Mutating a nanobody against a Micrococcales M1 family aminopeptidase

The target is an M1 family aminopeptidase from Micrococcales, possibly one domain of it: MSPQRWADIWLNEGWATYAAHLWREHRGTTTAQAEFDAVMAVPADDEFWDVVVADPGAEHLFADAVYDRGAATLHALRTKIGDEAFFALAKQWVARHDDGTASTADFEALAEEVAGQDLGHFFDVWVRTPGKPTDW

The starting binder is a nanobody, numbered sequentially along its chain: QVQLVEYGGGSVQAGGYLRLSCVASGSSFRILLMGWYRQAPGKERELVASIISGGKTYYADSVKGRFTISRDNAKNTVYLQMNSLKPEDTAVYYCAAFPLGGGFELYWGQGTQVTVSS

A model of the two together, with the target as the first chain:
Amino acid sequence: MSPQRWADIWLNEGWATYAAHLWREHRGTTTAQAEFDAVMAVPADDEFWDVVVADPGAEHLFADAVYDRGAATLHALRTKIGDEAFFALAKQWVARHDDGTASTADFEALAEEVAGQDLGHFFDVWVRTPGKPTDW
Amino acid sequence: QVQLVEYGGGSVQAGGYLRLSCVASGSSFRILLMGWYRQAPGKERELVASIISGGKTYYADSVKGRFTISRDNAKNTVYLQMNSLKPEDTAVYYCAAFPLGGGFELYWGQGTQVTVSS
């Protein structure tokens, strides 16, 4: 796996993790918001927030942040653009990138297209910058 | 792997109280969320209360004001104080844990029976 593909593994792992959250919400086990709140309860000085998920490096490819911050990013995006746009985005993402290589930049562009809004700051804060997001 | 063991189940009269505890053990891990669930015969398992590591709590409407969930992170233990118990609270109570970095797995205890007589 090339270093460029390392930058995008959060999409696969974040989506897989968030899909599990959505399944549990559908079944009534918990809500996606409660699981998001649990990630956001990790203190800001915790090393969990040190990994840049779109640039984890080889040693952090499968760190908790790739999985759990990735899922939290998707939930934060859902709340920012609303359920209708978010689930339309999810459907279109699968349809456009079934077995092919897909980048963070491709996902960001599609999200902006579907939502009709600039999401540069959102993705900068959540996936390209270390630290616990406070404003996105 | 996370193992969960529930304690404190039993039989009480309506209006009584019980305190459940659930101890998590196993490999080194961070638990994001722990919760209590219950299952009456012939019904699906339902959420009773849950608590995240930061202390925020969530309750089913049917138990709000009567049940209190709390957590001792140092002991990896979650508690459920059940007051003003009603016959409809009769169920097997299960503890569950959602570990950080655990992928898609939700860990369950074996359950403890709570029976409330009228």

All structures and binding effects described here are computed predictions, not measurements.

The first variant carries L100P in the binder's CDR3, and scoring it suggests better binding than the starting design. The leucine lies against target F48, D64 and D68, whereas the proline only grazes D68. Elsewhere, binder L32 reaches target V42, and the backbone of binder G102 gains a hydrogen bond to target T17. Binder F104 trades target A16 and T17 for A19, and binder L33 leaves target A34. Since proline itself touches so little, I suspect it helps by shaping the loop. This variant becomes the parent sequence.

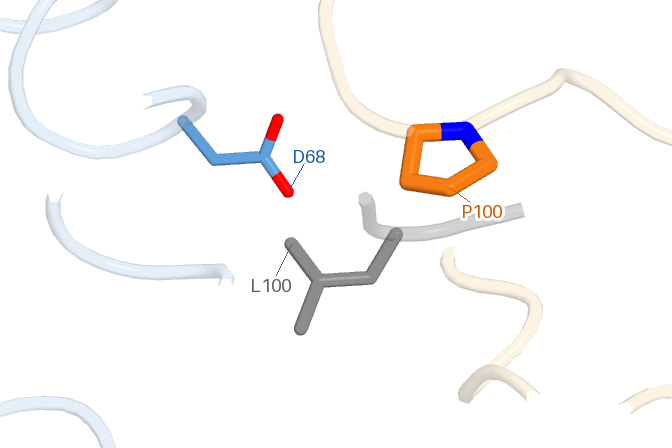
L100P beside target D68, with the old binder laid onto the new pose, the old side chain gray, the new one orange and the target blue. Throughout, dashed lines are the polar contacts of just the one model drawn; the description keeps to bonds found in a majority of the models.

Engineered into the parent sequence, the CDR3 mutations F98S and G102Y are predicted to loosen binding. Binder F98 rests on target R24, T30 and E35, and the much smaller serine keeps no lasting contact. The new tyrosine lies on target A16 and T17, replacing the glycine's backbone bond to T17. Binder L32 also loses target A38 and V42, and binder G101 loses its backbone bond to target D68. The added packing apparently cannot cover these losses, and neither mutation is kept.

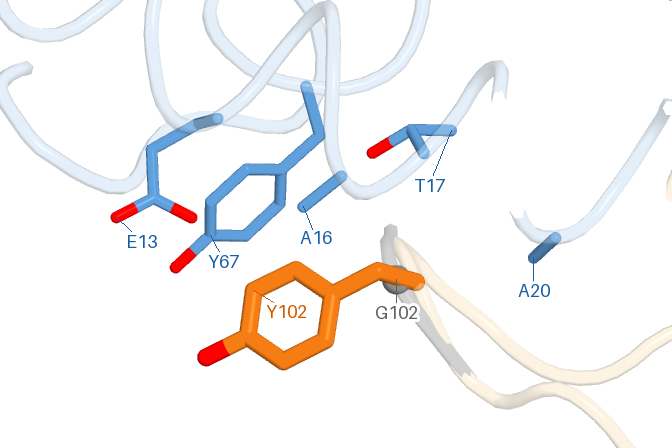
G102Y with target E13, A16, T17, A20 and Y67.

My read on I52F in CDR2 with F98L in CDR3 is a large loss in predicted affinity. In the parent sequence, I52 sits against target D37 and A38, while F98 spans target R24, T30 and E35. The variant cannot be placed reliably, so there are no new contacts to inspect. A ring at 52 may crowd the target helix, or leucine may cover too little at 98. Both are dropped.

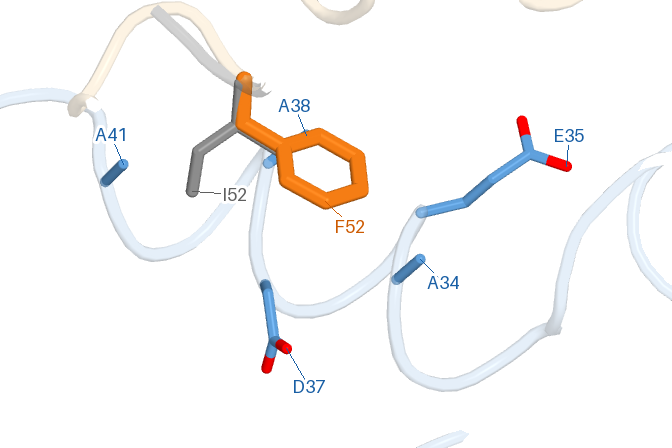
I52F laid onto the earlier design's pose, near target A34, E35, D37, A38 and A41.

On a quick pass, G102Q alone in CDR3 looks neutral for predicted binding. The backbone hydrogen bond to target T17 gives way to a hydrogen bond with target E13 and packing against A16. That seems an even trade, and it suggests there is room here for a flexible polar side chain. The parent sequence stays as it is.

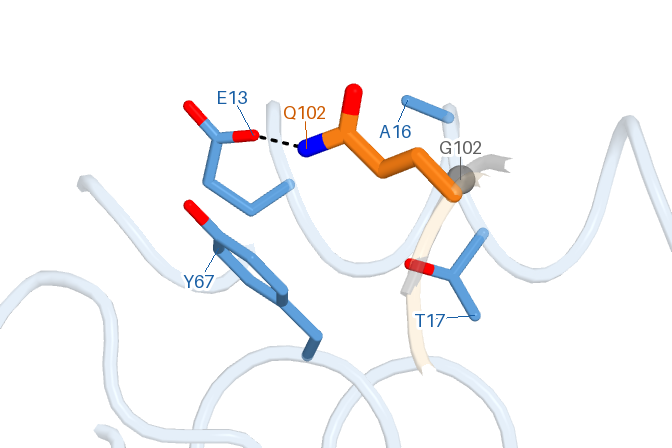
G102Q with target E13, A16, T17 and Y67.

Given R30S and L33V, both in CDR1, the variant is expected to bind far less well than the parent sequence. Binder R30 forms a salt bridge with target D46, which serine cannot reproduce. Binder L33 only brushes target T30, E35 and A38, although a beta-branched valine could still alter the loop. With no dependable pose for the variant, I cannot divide the blame, and the pair is discarded.

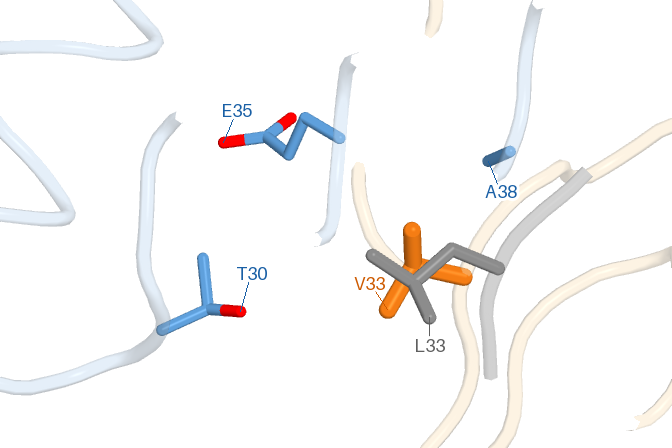
L33V beside target T30, E35 and A38.

Introducing K56G and Y58W into the binder's CDR2 sharply lowers its computed affinity. Both original residues engage target D37, the lysine through a salt bridge and the tyrosine through a hydrogen bond, with its ring against target A34. Glycine removes the charge, and tryptophan replaces the phenol with a bulkier ring. Either could matter, but the modelled complex is too uncertain to say. Neither goes forward.

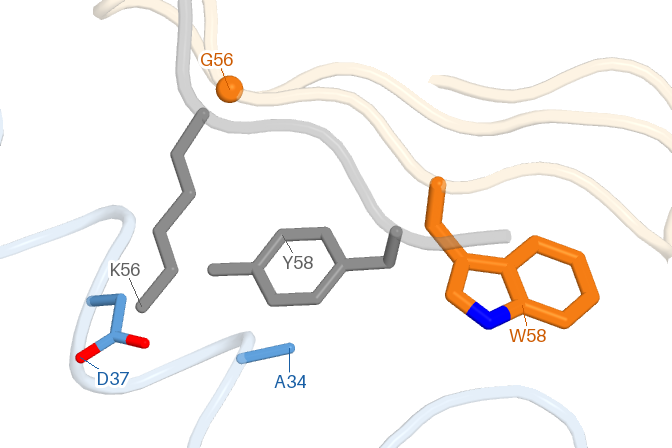
Y58W and K56G with target A34 and D37.

Scoring G103E with L106F, both in CDR3, predicts much poorer binding. The contacts do not explain this. Binder position 103 keeps its backbone hydrogen bond to target R24, and the phenylalanine lies against target R24 and T29 just as the leucine does. The loop may need glycine's conformational freedom, but that is a guess. The parent sequence is retained.

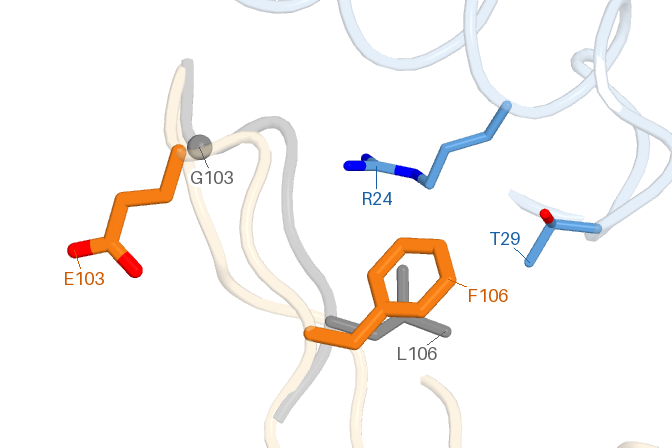
L106F and G103E beside target R24 and T29.

Built into the parent sequence, G101L and G102Y greatly weaken modelled binding. These CDR3 glycines make backbone hydrogen bonds to target D68 and T17, respectively, and both bonds disappear. The leucine instead leans on target Y67, the tyrosine covers target A16, T17 and Y67, and binder L32 loses target V42. Two bulky, largely hydrophobic side chains seem a poor exchange for those polar contacts, and both are set aside.

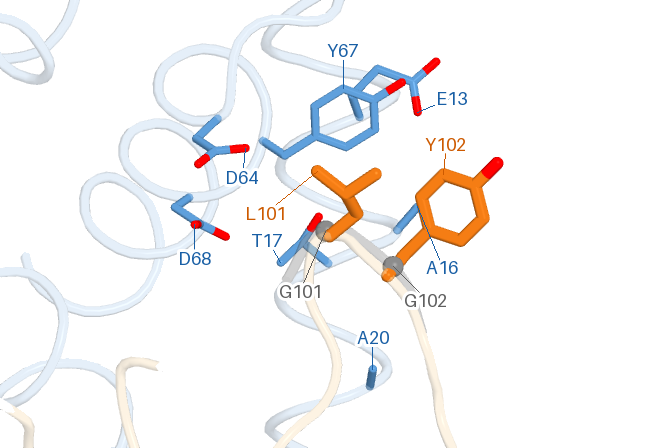
G102Y and G101L among target E13, A16, T17, A20, D64, Y67 and D68.

I read L33R in CDR1 with G101S in CDR3 as a large drop in predicted affinity. In the parent sequence, L33 skims target T30, E35 and A38, and the G101 backbone bonds to target D68. Arginine might in principle pair with target E35, but no credible pose emerges to support that. A long, charged side chain may fit badly there, or serine may disturb CDR3. Neither is kept.

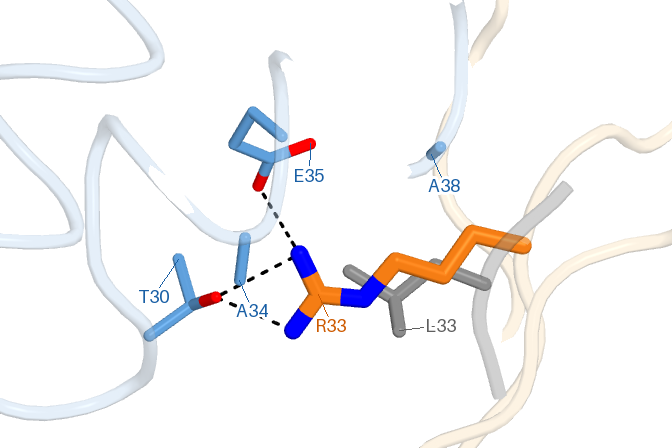
L33R near target T30, A34, E35 and A38.

At a quick look, R30K in CDR1 with P99Y in CDR3 seems to hurt predicted binding badly. Binder R30 pairs with target D46 and binder P99 lightly touches target R24, but the variant has no trustworthy placement for comparison. Lysine preserves the charge, whereas tyrosine removes a backbone constraint and adds bulk. On chemistry alone I suspect P99Y more, and the pair is dropped.

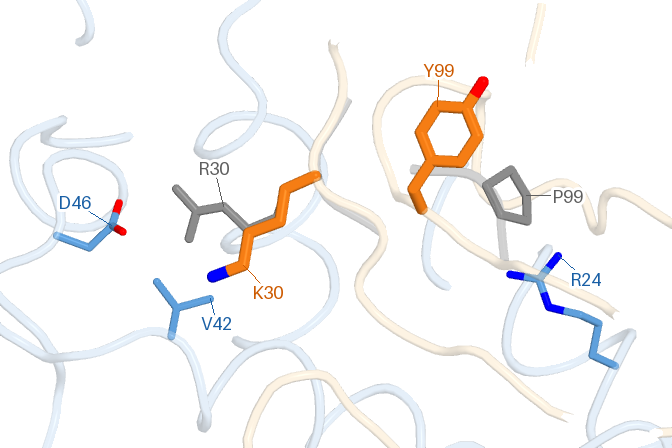
R30K and P99Y laid onto the earlier design's pose, with target R24, V42 and D46.

With I52T in CDR2 and G102Q in CDR3, the variant is expected to surpass the parent sequence in binding. Threonine keeps the isoleucine's contacts with target D37 and A38, and binder K56 and Y58 now also pack against D37. The glutamine again exchanges target T17 for E13 and A16. Because G102Q alone is neutral in the same background, the gain points to I52T, by itself or together with the glutamine. A smaller, polar residue plausibly lets CDR2 settle around the aspartate. Both mutations join the parent sequence.

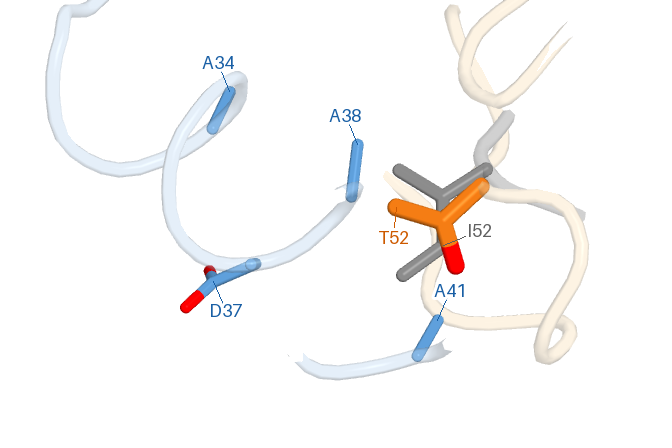
I52T with target A34, D37, A38 and A41.

Introducing R30W in CDR1 and P100Q in CDR3 lowers the binder's predicted affinity. Tryptophan gives up the salt bridge to target D46 and rests on target V42, while glutamine turns the proline's faint contact with target D68 into a hydrogen bond. Binder F98 gains target T29, but binder L32 and F104 lose target V39 and A19, respectively. The lost charge pair or a less constrained loop may outweigh the additions. The parent sequence stands.

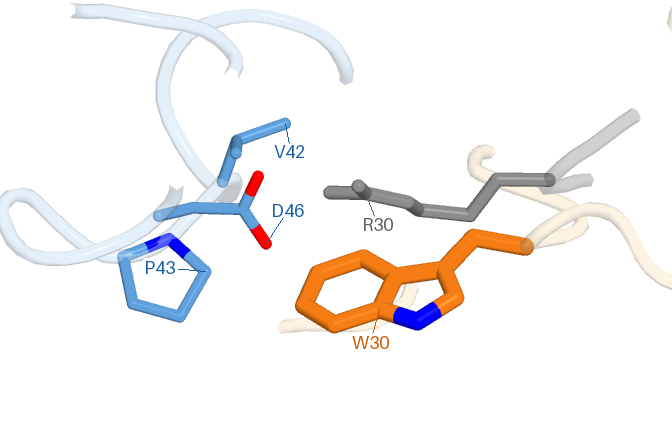
R30W beside target V42, P43 and D46.

Scoring L33E in CDR1 with the CDR3 reversion Q102G predicts far weaker binding. In the current parent sequence, L33 lies against target E35, and Q102 engages target E13 and A16. The variant gives no reliable complex. Since glycine at 102 is tolerated in earlier designs, I suspect the glutamate, which would put a negative charge beside target E35. Neither mutation is retained.

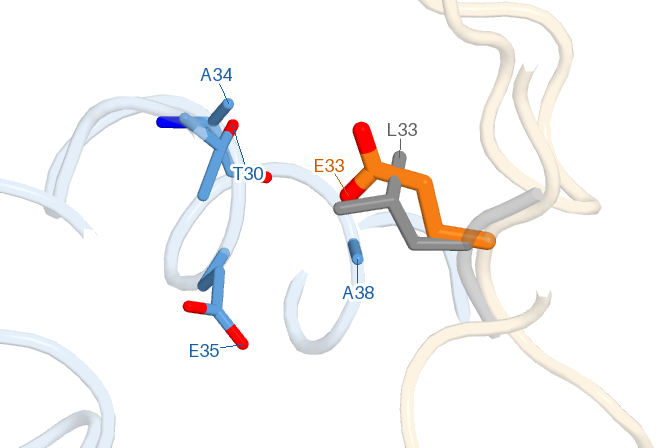
L33E laid onto the earlier design's pose, near target T30, A34, E35 and A38.

Engineered into the parent sequence, the CDR3 mutation P100N preserves modelled binding. Asparagine replaces the glancing contact with target D68 by a hydrogen bond to target D64, while binder P99 stops packing against target R24. Proline is therefore not essential here, and its earlier benefit may owe as much to removing leucine from an acidic patch as to shaping the loop. The parent sequence keeps P100.

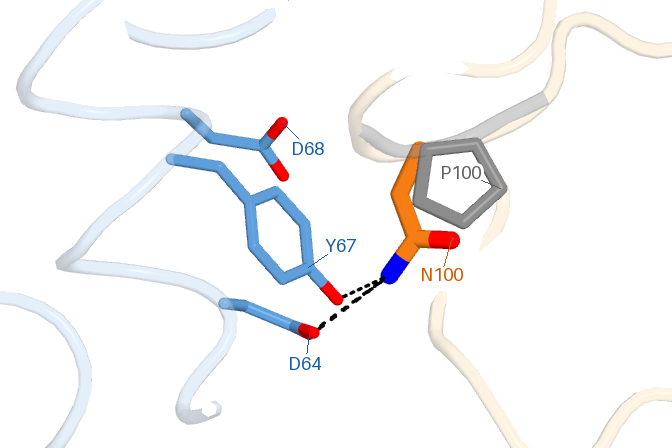
P100N with target D64, Y67 and D68.

My read on R30I in CDR1 with F104R in CDR3 is a loss in computed affinity. Isoleucine hardly reaches target D46 and cannot form the salt bridge. Arginine at 104 keeps the backbone bond to target R24 and the packing against target A20 and W23, but lacks the phenylalanine's contact with A19. Either the missing salt bridge or a charge on this nonpolar patch could be responsible, and both mutations are dropped.

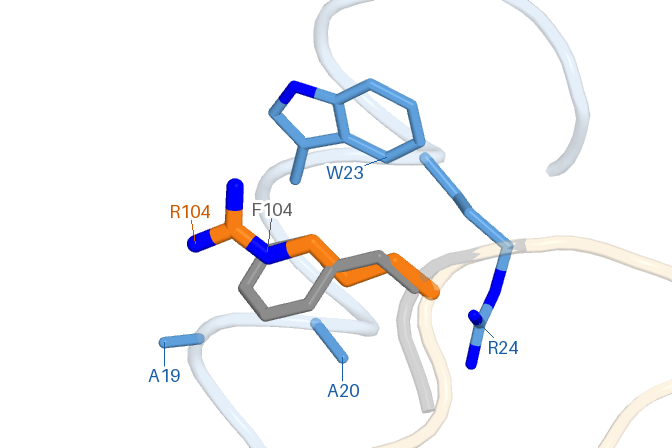
F104R against target A19, A20, W23 and R24.

On a quick pass, R30K in CDR1 with S53T in CDR2 leaves predicted binding about the same. Lysine maintains the salt bridge to target D46, and threonine brushes target A38 as well as the A41 that serine grazes. A positive charge thus seems sufficient at binder position 30, which strengthens the suspicion against P99Y in the earlier pairing. The parent sequence is unchanged.

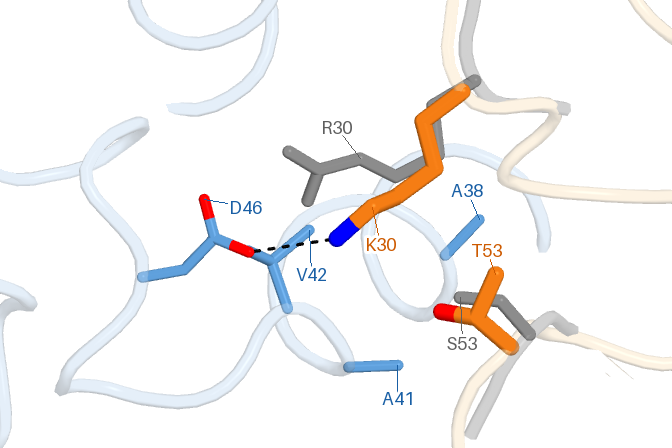
R30K and S53T with target A38, A41, V42 and D46.

Given Y58D in CDR2 and G101R in CDR3, the variant is expected to bind better than the parent sequence. Aspartate gives up the tyrosine's contacts with target A34 and D37 and makes no stable replacement. Arginine keeps the backbone bond to target D68 and adds a salt bridge to target D64, a hydrogen bond to the F62 backbone and packing against Y67. Binder Q102 gains target Y67 but loses its bond to E13, and binder F104 loses target A19. The arginine's fit to this acidic patch is the likelier source of the gain, though neither mutation is tested alone. Both are carried forward.

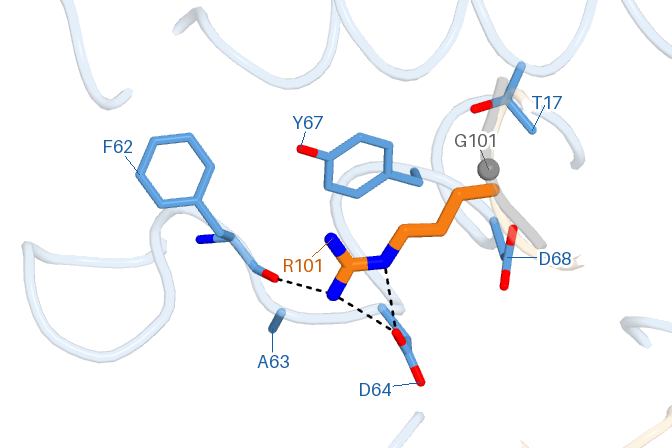
G101R among target T17, F62, A63, D64, Y67 and D68.

That variant is the best overall, carrying I52T, Y58D, L100P, G101R and Q102 from G102Q. It is predicted to bind far better than the starting design, and its interface is modelled with confidence.

Its sequence is: QVQLVEYGGGSVQAGGYLRLSCVASGSSFRILLMGWYRQAPGKERELVASITSGGKTDYADSVKGRFTISRDNAKNTVYLQMNSLKPEDTAVYYCAAFPPRQGFELYWGQGTQVTVSS

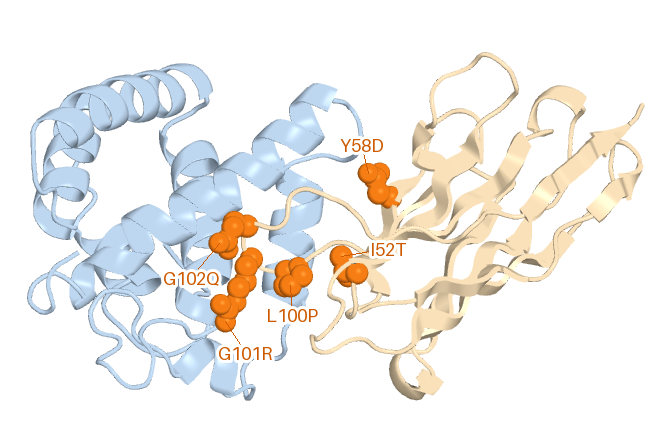
The whole final complex, with the target pale blue, the binder pale orange and the side chains that differ from the start as orange spheres.

The predictions favor a binder that meets this target's aspartates with positive charge: arginine or lysine at 30 for target D46, K56 for target D37, and R101 for target D64. They also favor keeping the hydrophobic contacts, with binder L32 on target A38 and V42, L33 on target E35, F98 across target R24, T30 and E35, and F104 on target A20 and W23. The binder's framework Y37 and CDR3 L106 hold target T29, while the CDR3 backbone bonds to target D68 from position 101 and to target R24 from 103 and 104. In the binder, a small polar threonine suits 52, proline or asparagine suits 100, glutamine fits at 102, and tyrosine at 58 is dispensable, at least alongside R101.

What to avoid is less certain, because every predicted loss comes from a pair of mutations. The predictions lean against removing the binder's charge at 30 or 56, replacing L33, shrinking F98, putting a charge at 104, combining G103E with L106F, and introducing large aromatic side chains at 52, 99 or 102.